Substitutions in a minibinder for an SMI1/KNR4 family protein

The target is an SMI1/KNR4 family protein from the Bacillus cereus group.

Target sequence: MDNIFHKYIEDMDLEQPTSLENITVIESQLNISFPTDYISFMLESNGAEGAIGENGYLQLWSIDILIQHNEGYEVKEFAPGVTLFGSDGGNVAYGFFFKGEETQIIEIPLMGMDLDEMAVISNTFVNFLDYLYNE

Starting binder sequence: MTLDEAKIFLQIILLLKEFFKKKMRKEAKKGGRRRRRKRRENRLIREVLDEIQIKFAKQFFHARREEER

Predicted structure:
């Protein structure tokens, strides 16, 4: 992976890329639009896991398991408007929050899924990675 | 399963996941010759831990609904 993502993922295990066709199917099934920079990442690596920066940890889920993970954590019931895409490898989930035409990247506890516990991290996927990198 | 029991199992799973994260950090810093085999093993461990976490999360949500009745 050769672009703006390189420094963020240098200590992470990567996956094979996915296709835009597969991403589009998942967008349709979730009824959302993924951020363009998230799509760009997933077209290079369909998920990733490992250290990011000195203190951060990121488990970025394969796009192929997003639907079942969001169902398993009952996100639609307890955090409407959120779609989870990963975690810190523990109890902190990361997701997209769709409010009107705006998309934010947020963190929320996996156990005790509740919008009152949600916190906004950034407005773009690249800035989310930069946030974790500089923790 | 009761709400308290589900919380205990989730706490245990989160402790195991903390150990796994420490292992992942150490392996990334070393740059080992066995990286391909370790990546496969780590993928399997991650998949098992995530599956278990989701199963107990579902039981936690079920127990919480029963208490709200």
């Amino acid at each position: 992976m050769d672009n703006i993502f390189h420094k963020y993922i240098e200590d992470m295990d990567l996956e094979q890329p996915t296709s835009l066709e597969n991403i589009t199917v998942i967008e349709s099934q979730l009824n959302i639009s993924f951020p363009t920079d998230y799509i760009s990442f997933m077209l290079e690596s369909n998920g990733a896991e490992g250290a990011i920066g000195e203190n951060g940890y990121l488990q970025l889920w394969s796009i192929d398991i997003l639907i079942q993970h969001n169902e398993g954590y009952e996100v639609k019931e307890f955090a409407p408007g959120v779609t989870l895409f990963g975690s810190d490898g523990g109890n902190v989930a990361y997701g997209f929050f769709f409010k009107g035409e705006e998309t934010q990247i947020i963190e929320i506890p996996l156990m005790g899924m509740d919008l009152d516990e949600m916190a906004v991290i950034s407005n773009t996927f690249v800035n989310f990675l930069d946030y974790l990198y500089n923790e | 399963m009761t709400l308290d029991e589900a919380k205990i199992f989730l706490q245990i799973i989160l402790l195991l996941k903390e150990f796994f994260k420490k292992k992942m950090r150490k392996e990334a810093k070393k740059g080992g010759r066995r990286r391909r085999r370790k990546r496969r093993e780590n993928r399997l461990i991650r998949e098992v831990l995530d599956e278990i976490q989701i199963k107990f999360a579902k039981q936690f949500f079920h127990a919480r609904r029963e208490e709200e009745r």

All structures and binding effects described here are computed predictions, not measurements.

Candidate 1. In the starting binder, M24 and A28 of helix 1 rest on target Y57 and D11, and K58 of helix 2 on target G72. Is M24→I + A28→G + K58→A a predicted upgrade or downgrade for binding? Result: A downgrade. I24 still meets target Y57, but G28 has no stable contact and A58 only grazes the target. Trimming side chains may cost packing, though the three effects cannot be separated.

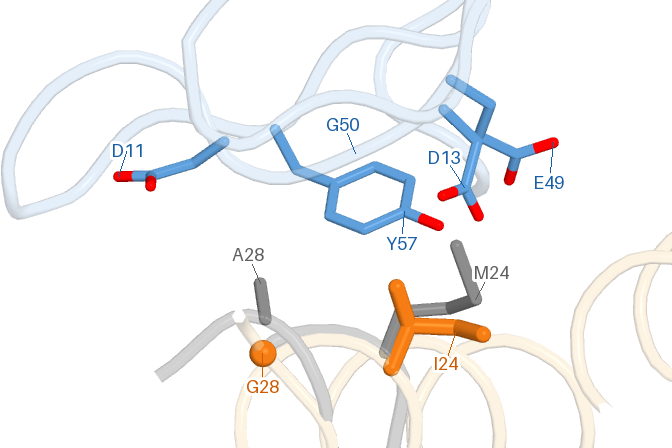
M24→I and A28→G near target D11, E49 and Y57, with old side chains gray, new ones orange and target residues blue. In every panel, a dashed line is a polar contact in that particular model; only those that persist from model to model count as bonds in the text.

Candidate 2. Binder A28 touches target D11, and R39 in helix 2 forms a salt bridge with target D13. Might A28→D + R39→K be expected to bind more poorly? Result: Yes, poorer binding is expected. K39 hydrogen-bonds to the backbone of target L14 but lacks the salt bridge, while D28 brings a negative charge close to target D13. Both plausibly hurt on this acidic loop.

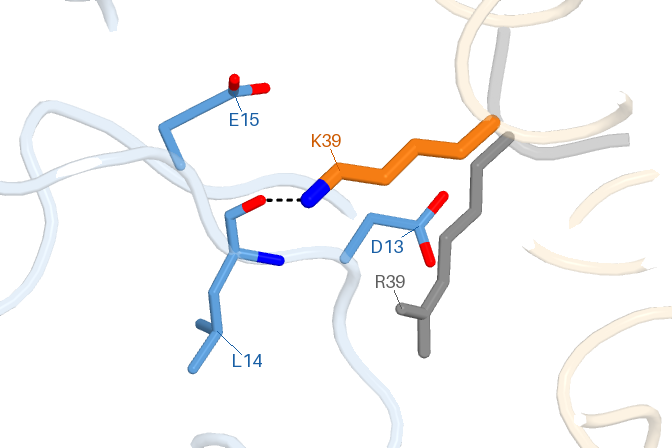
R39→K beside target D13, L14 and E15.

Candidate 3. Binder K17 in helix 1 only brushes target G89 and G90, while A28 touches target D11. Is K17→P + A28→G predicted to bind more strongly? Result: No, it appears to bind far more weakly. P17 presses against target D88, G89 and G90, but binder L14 and K21 lose contacts with that loop. Proline cannot donate a backbone hydrogen bond and probably distorts the helix.

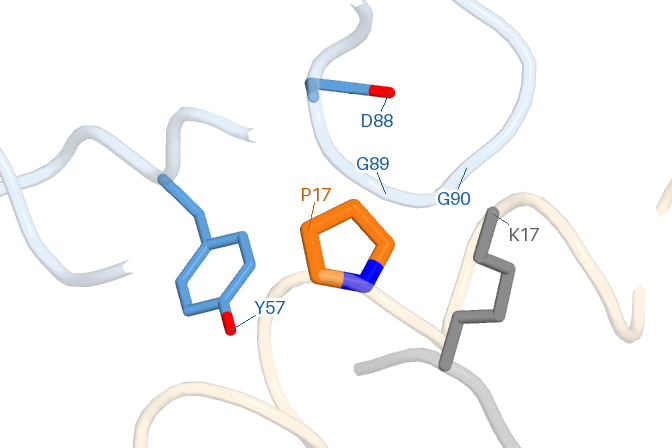
K17→P near target D88, G89 and G90, with the old binder laid onto the new pose.

Candidate 4. Binder L3 in helix 1 has no lasting target contact, A28 touches target D11, and F60 in helix 2 lies on target M111. Does L3→A + A28→G + F60→Y make a better binder in the predictions? Result: Yes, and all three substitutions are carried forward. Y60 keeps an aromatic ring on target M111, G28 grazes target D11, and binder M24 gains contact with target E49. These small shifts do not clearly explain the gain or single out one substitution.

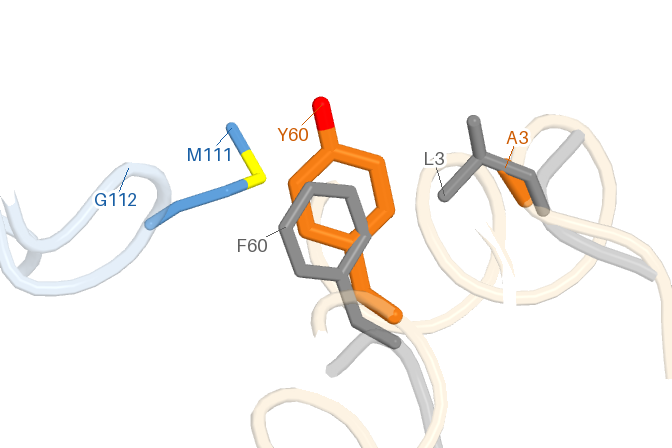
F60→Y and L3→A, shown with target M111 and G112.

Candidate 5. In binder helix 2, R34 makes no stable contact, while R46 forms salt bridges with target E15 and E49 and lies against target Q59. Is R34→N + R46→N predicted to be the better binder here? Result: No, predicted worse. N46 manages just a hydrogen bond to target E49. A short, neutral amide probably cannot replace arginine's reach and charge.

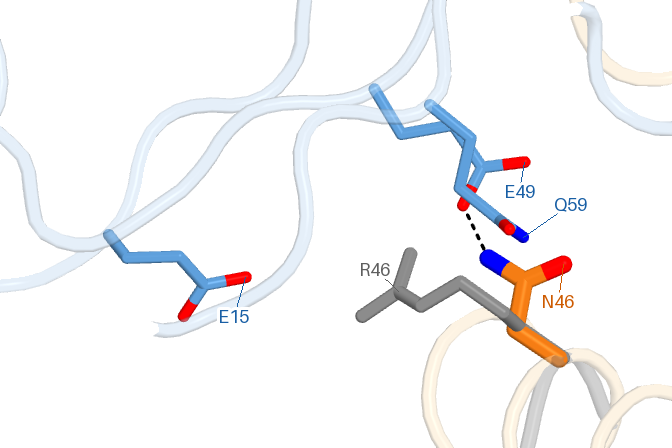
R46→N facing target E15, E49 and Q59.

Candidate 6. Binder K21 in helix 1 lies against target Y57 and G89 and hydrogen-bonds to the backbone of target D88. Binder D50 in helix 2 hydrogen-bonds to target Q59. Is K21→E + D50→L modelled to bind more tightly than the best design so far? Result: No, less tightly. The binder shifts and both hydrogen bonds disappear, leaving E21 on target Y57 and L50 on target H69. Neither new side chain can supply the lost bond, which may explain the decline.

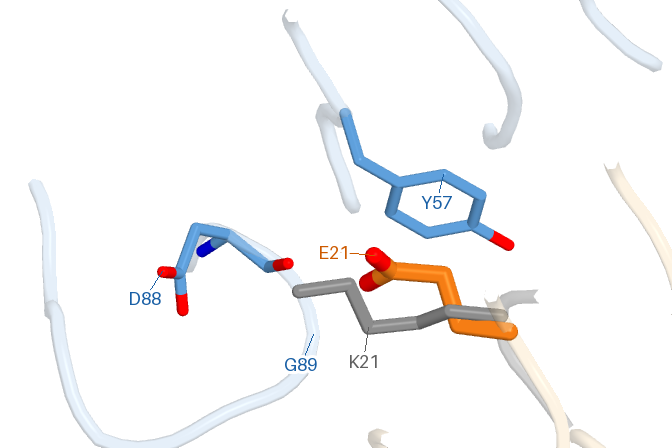
K21→E near target Y57, D88 and G89.

Candidate 7. Binder M24 rests on target E49 and Y57, while R39 now only skims target D13 and L14. Is M24→K + R39→M a predicted upgrade or downgrade for binding? Result: A downgrade. K24 forms a salt bridge with target D13, which M39 also touches, but neither K24 nor binder R25 packs against target Y57. The new charge pair apparently does not repay the lost cover on that ring.

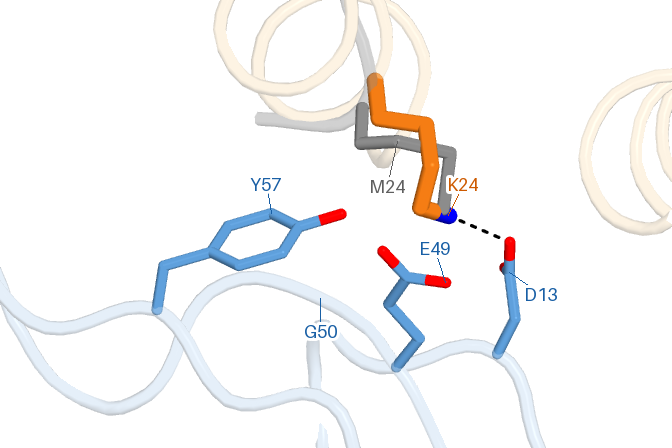
M24→K among target D13, E49 and Y57.

Candidate 8. Binder R39 skims target D13 and L14, and R46 pairs with target E15 and E49. Might R39→M + R46→H be expected to bind more poorly? Result: No; binding should be similar, and the pair is not kept. M39 lies on target M12 and D13. H46 hydrogen-bonds to target E49 and the G89 backbone and touches target Y57, while binder R43 gains a salt bridge with target D13. These additions may offset the lost bridges, as asparagine's lone bond at 46 did not.

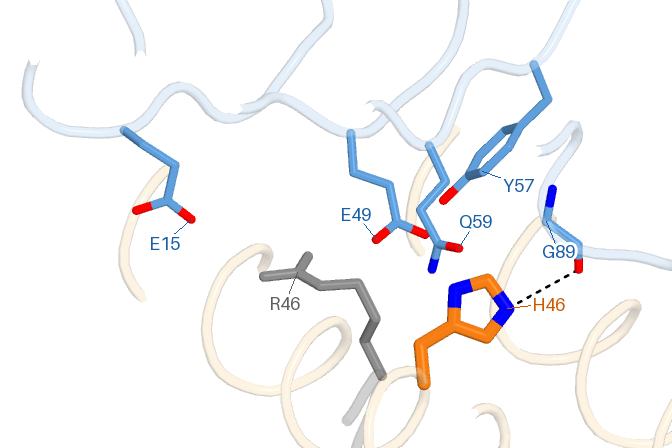
R46→H among target E15, E49, Y57 and G89.

Candidate 9. In binder helix 1, L10 rests on target M111 and F20 lightly touches target E49 and Y57. Is L10→I + F20→H predicted to bind more strongly? Result: No, it appears comparable and is not adopted. I10 preserves the hydrophobic contact with target M111, and H20 adds a hydrogen bond to target E49. Such a bond may gain little when water can supply it too.

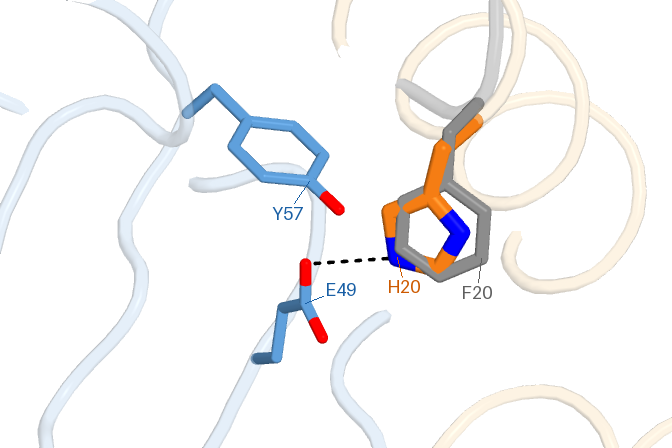
F20→H beside target E49 and Y57.

Candidate 10. Binder F20 grazes target E49 and Y57, K21 bonds to the target D88 backbone, and G28 grazes target D11. Does F20→R + K21→L + G28→N make a better binder in the predictions? Result: No, a much worse one. L21 still touches target Y57 and G89 but cannot make the hydrogen bond, and R20 and N28 offer almost no contact. Binder M24, R25 and R46 also lose contacts. The missing donor at 21 is a plausible contributor, as in candidate 6.

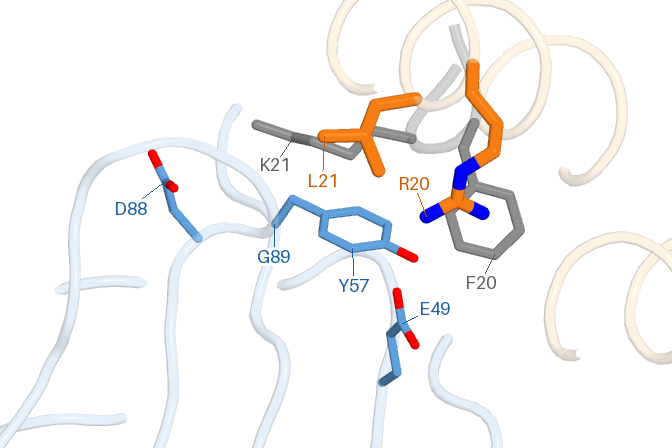
K21→L and F20→R near target E49, Y57, D88 and G89.

Candidate 11. In binder helix 2, N42 brushes target D13 and K58 rests on target G72. Is N42→T + K58→A predicted to be the better binder here? Result: No, predicted worse. T42 has no stable contact, A58 only grazes target G72 and E74, and binder F61 leaves target Y73. Thinner packing may matter, but threonine is also a poor helix former, so the cause is uncertain.

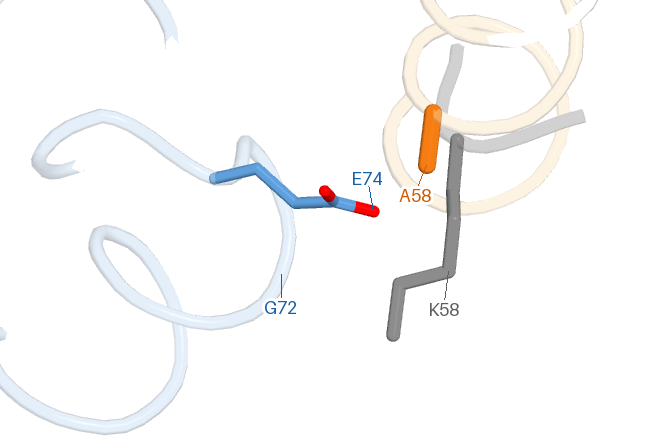
K58→A beside target G72 and E74.

Candidate 12. Binder L15 in helix 1 has no lasting target contact, while M24 spans target E49 and Y57. Is L15→F + M24→T modelled to bind more tightly than the best design so far? Result: No, less tightly. F15 finds no partner, T24 reaches only target Y57, and neighboring binder R25 loses its hold on target N55 and Y57. With the isoleucine and lysine results, this suggests that methionine's long, flexible, nonpolar chain suits the site.

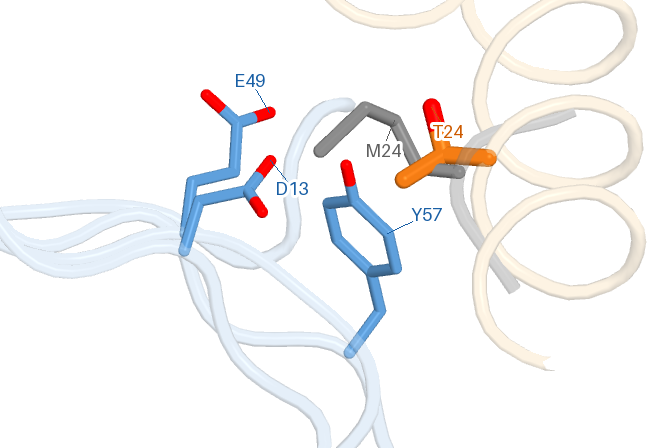
M24→T near target D13, E49 and Y57.

Candidate 13. Binder L14 in helix 1 lies on target G90 and N91, G28 grazes target D11, and R34 has no stable contact. Is L14→Q + G28→H + R34→H a predicted upgrade or downgrade for binding? Result: A large downgrade. Q14 hydrogen-bonds to the target N91 backbone and H28 to the target D11 backbone, while H34 stays unengaged. The added bonds do not explain the drop; replacing a packed leucine with a polar group may be costly.

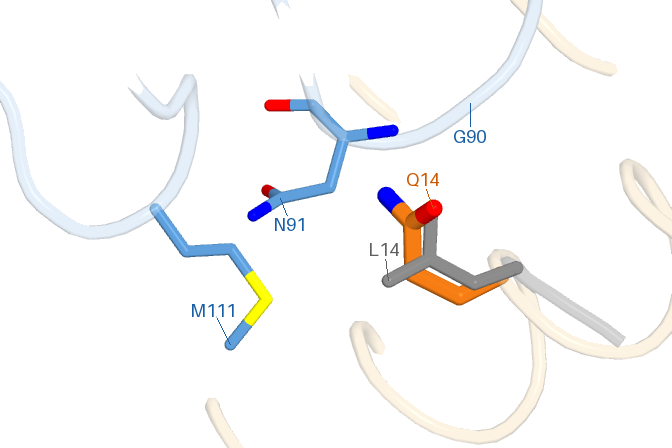
L14→Q against target G90, N91 and M111.

Candidate 14. In binder helix 2, E51 makes no lasting contact and Q53 hydrogen-bonds to the backbone of target G90. Might E51→L + Q53→G be expected to bind more poorly? Result: Yes, much poorer binding is expected. L51 and G53 merely brush target Q68 and Y73, respectively, and binder L14 also leaves target G90. Glycine removes the side-chain hydrogen bond and probably loosens the helix in the middle of the interface.

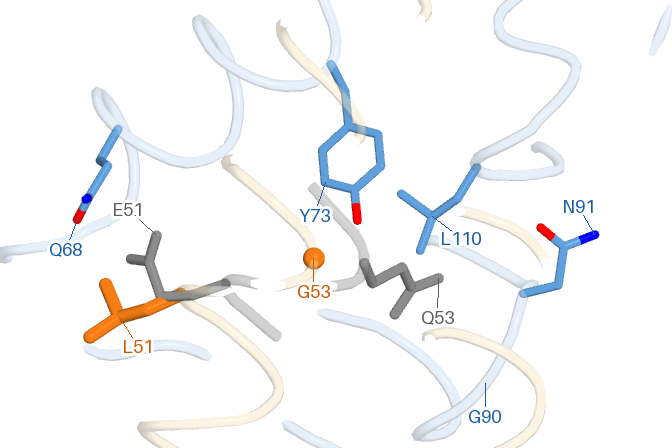
Q53→G and E51→L near target Q68, Y73 and G90.

Candidate 15. Binder L10 rests on target M111, K21 bonds to the target D88 backbone, and K58 touches target G72. Is L10→H + K21→R + K58→R predicted to bind more strongly? Result: No, it appears comparable and is not kept. H10 stays on target M111, and R58 forms a salt bridge with target E74. R21 lies on target Y57 and bonds to the target G89 backbone. Unlike glutamate or leucine, arginine seems able to do lysine's job here.

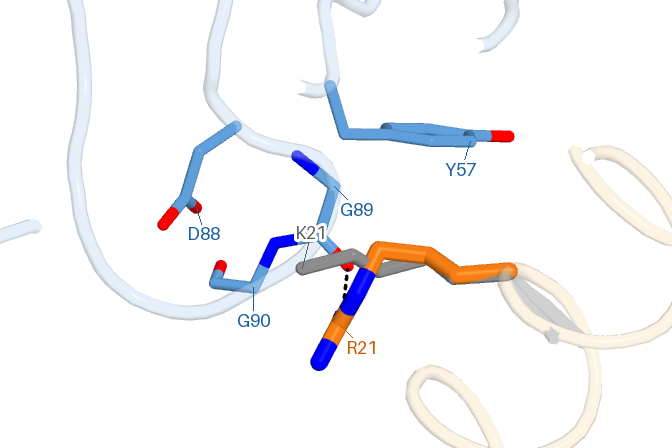
K21→R beside target Y57, D88 and G89.

Candidate 16. Binder K7 in helix 1 skims target M111, R34 has no stable contact, and K58 touches target G72. Does K7→N + R34→G + K58→R make a better binder in the predictions? Result: No, it is about the same and is set aside. N7 settles on target M111 and G34 stays unengaged. R58 pairs with target E74 and bonds to the backbones of target E71 and G72. Again its extra polar contacts bring no evident gain, perhaps because they compete with water.

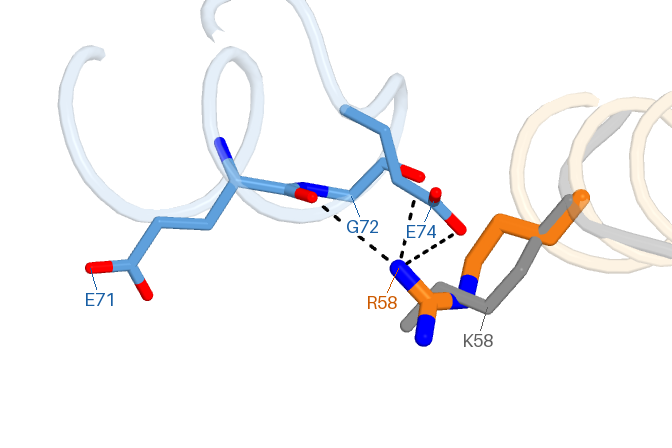
K58→R beside target E71, G72 and E74.

Candidate 17. Binder R25 in helix 1 lies on target Y57 and bonds to the backbones of target N55 and G56. Binder R43 in helix 2 pairs with target E15. Is R25→G + R43→N predicted to be the better binder here? Result: No, predicted far worse. Neither G25 nor N43 holds a contact, binder M24 leaves target E49 and Y57, and binder R46 loses its bridge to target E15. Removing both long, positive side chains probably unsettles this whole region.

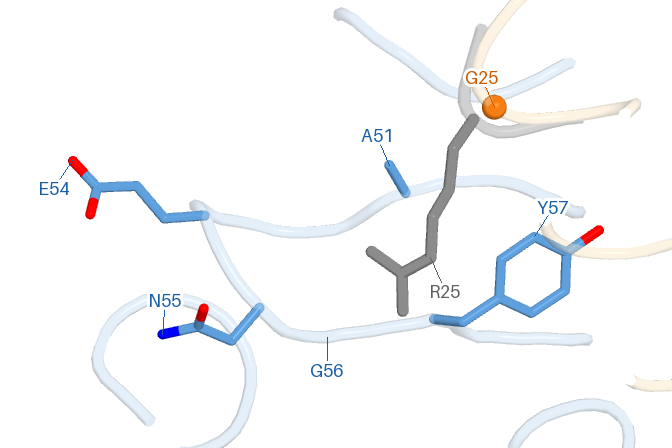
R25→G near target N55, G56 and Y57.

Candidate 18. Binder K30, in the loop between the helices, has no lasting contact, while A57 in helix 2 rests on target Y73. Is K30→L + A57→T modelled to bind more tightly than the best design so far? Result: Yes, more tightly, and both substitutions are carried forward. T57 stays on target Y73, though binder F61 leaves it. L30 makes no stable contact, but nearby binder R35 gains a salt bridge with target D13. Threonine may fit the ring more snugly, or leucine may help indirectly.

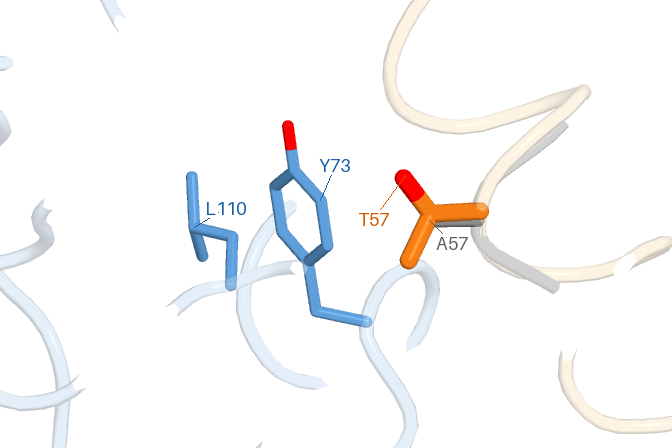
A57→T beside target Y73 and L110.

Candidate 19. Binder R25 lies on target Y57 and bonds to the target N55 and G56 backbones, while K58 now touches target E74. Is R25→K + K58→A a predicted upgrade or downgrade for binding? Result: Neither; a sideways move that is not kept. K25 stays on target Y57 without the backbone bonds, and A58 grazes target G72 and E74. A long, positive chain at 25 may matter more than those bonds. K58→A is tolerated here, so it cannot be assumed to explain candidates 1 and 11.

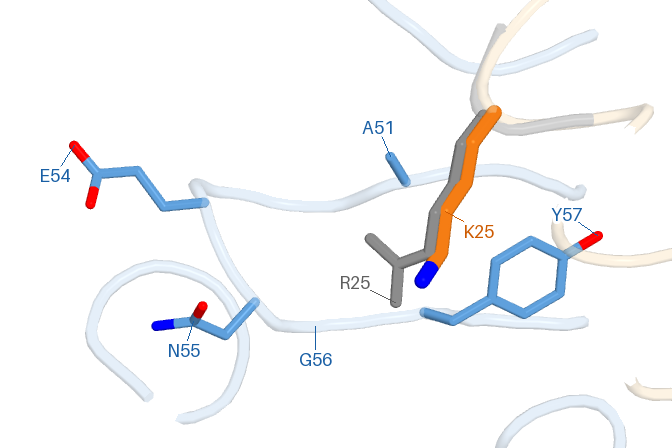
R25→K near target N55, G56 and Y57.

The best design overall is candidate 18, which carries L3→A + A28→G + K30→L + A57→T + F60→Y. It is predicted to bind better than the start, with a confidently modelled interface.

Final binder sequence: MTADEAKIFLQIILLLKEFFKKKMRKEGKLGGRRRRRKRRENRLIREVLDEIQIKFTKQYFHARREEER

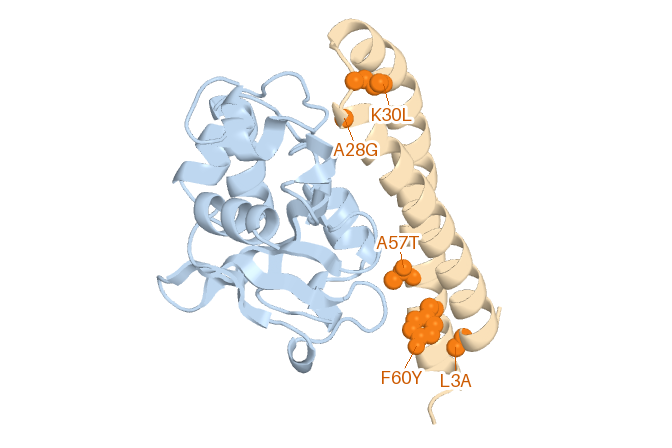
The final complex, with the target pale blue, the binder pale orange and side chains that differ from the start as orange spheres.

What does this target want from a binder? Because substitutions came in groups, individual preferences remain inferences. In binder helix 1, the predictions favor leucine at 14 against target G90 and N91, and methionine at 24 over target E49 and Y57. They also favor lysine or arginine at 21 and 25, long enough to lie along target Y57, with 21 donating a hydrogen bond to the backbone of target D88 or G89.

In binder helix 2, they favor arginines at 35, 43 and 46 facing acidic target D13, E15 and E49, although histidine can stand in at 46. Polar D50 and Q53 supply hydrogen bonds to target Q59 and G90. Binder I54 and T57 cover target Y73, while aromatic Y60 and F61 meet target M111 and F78. Binder positions 10 and 58 appear more forgiving.

The predictions disfavor negative charge at binder 21 or 28, proline at 17, glycine at 25 or 53, and giving up packing at 14 or 24 for an extra polar bond.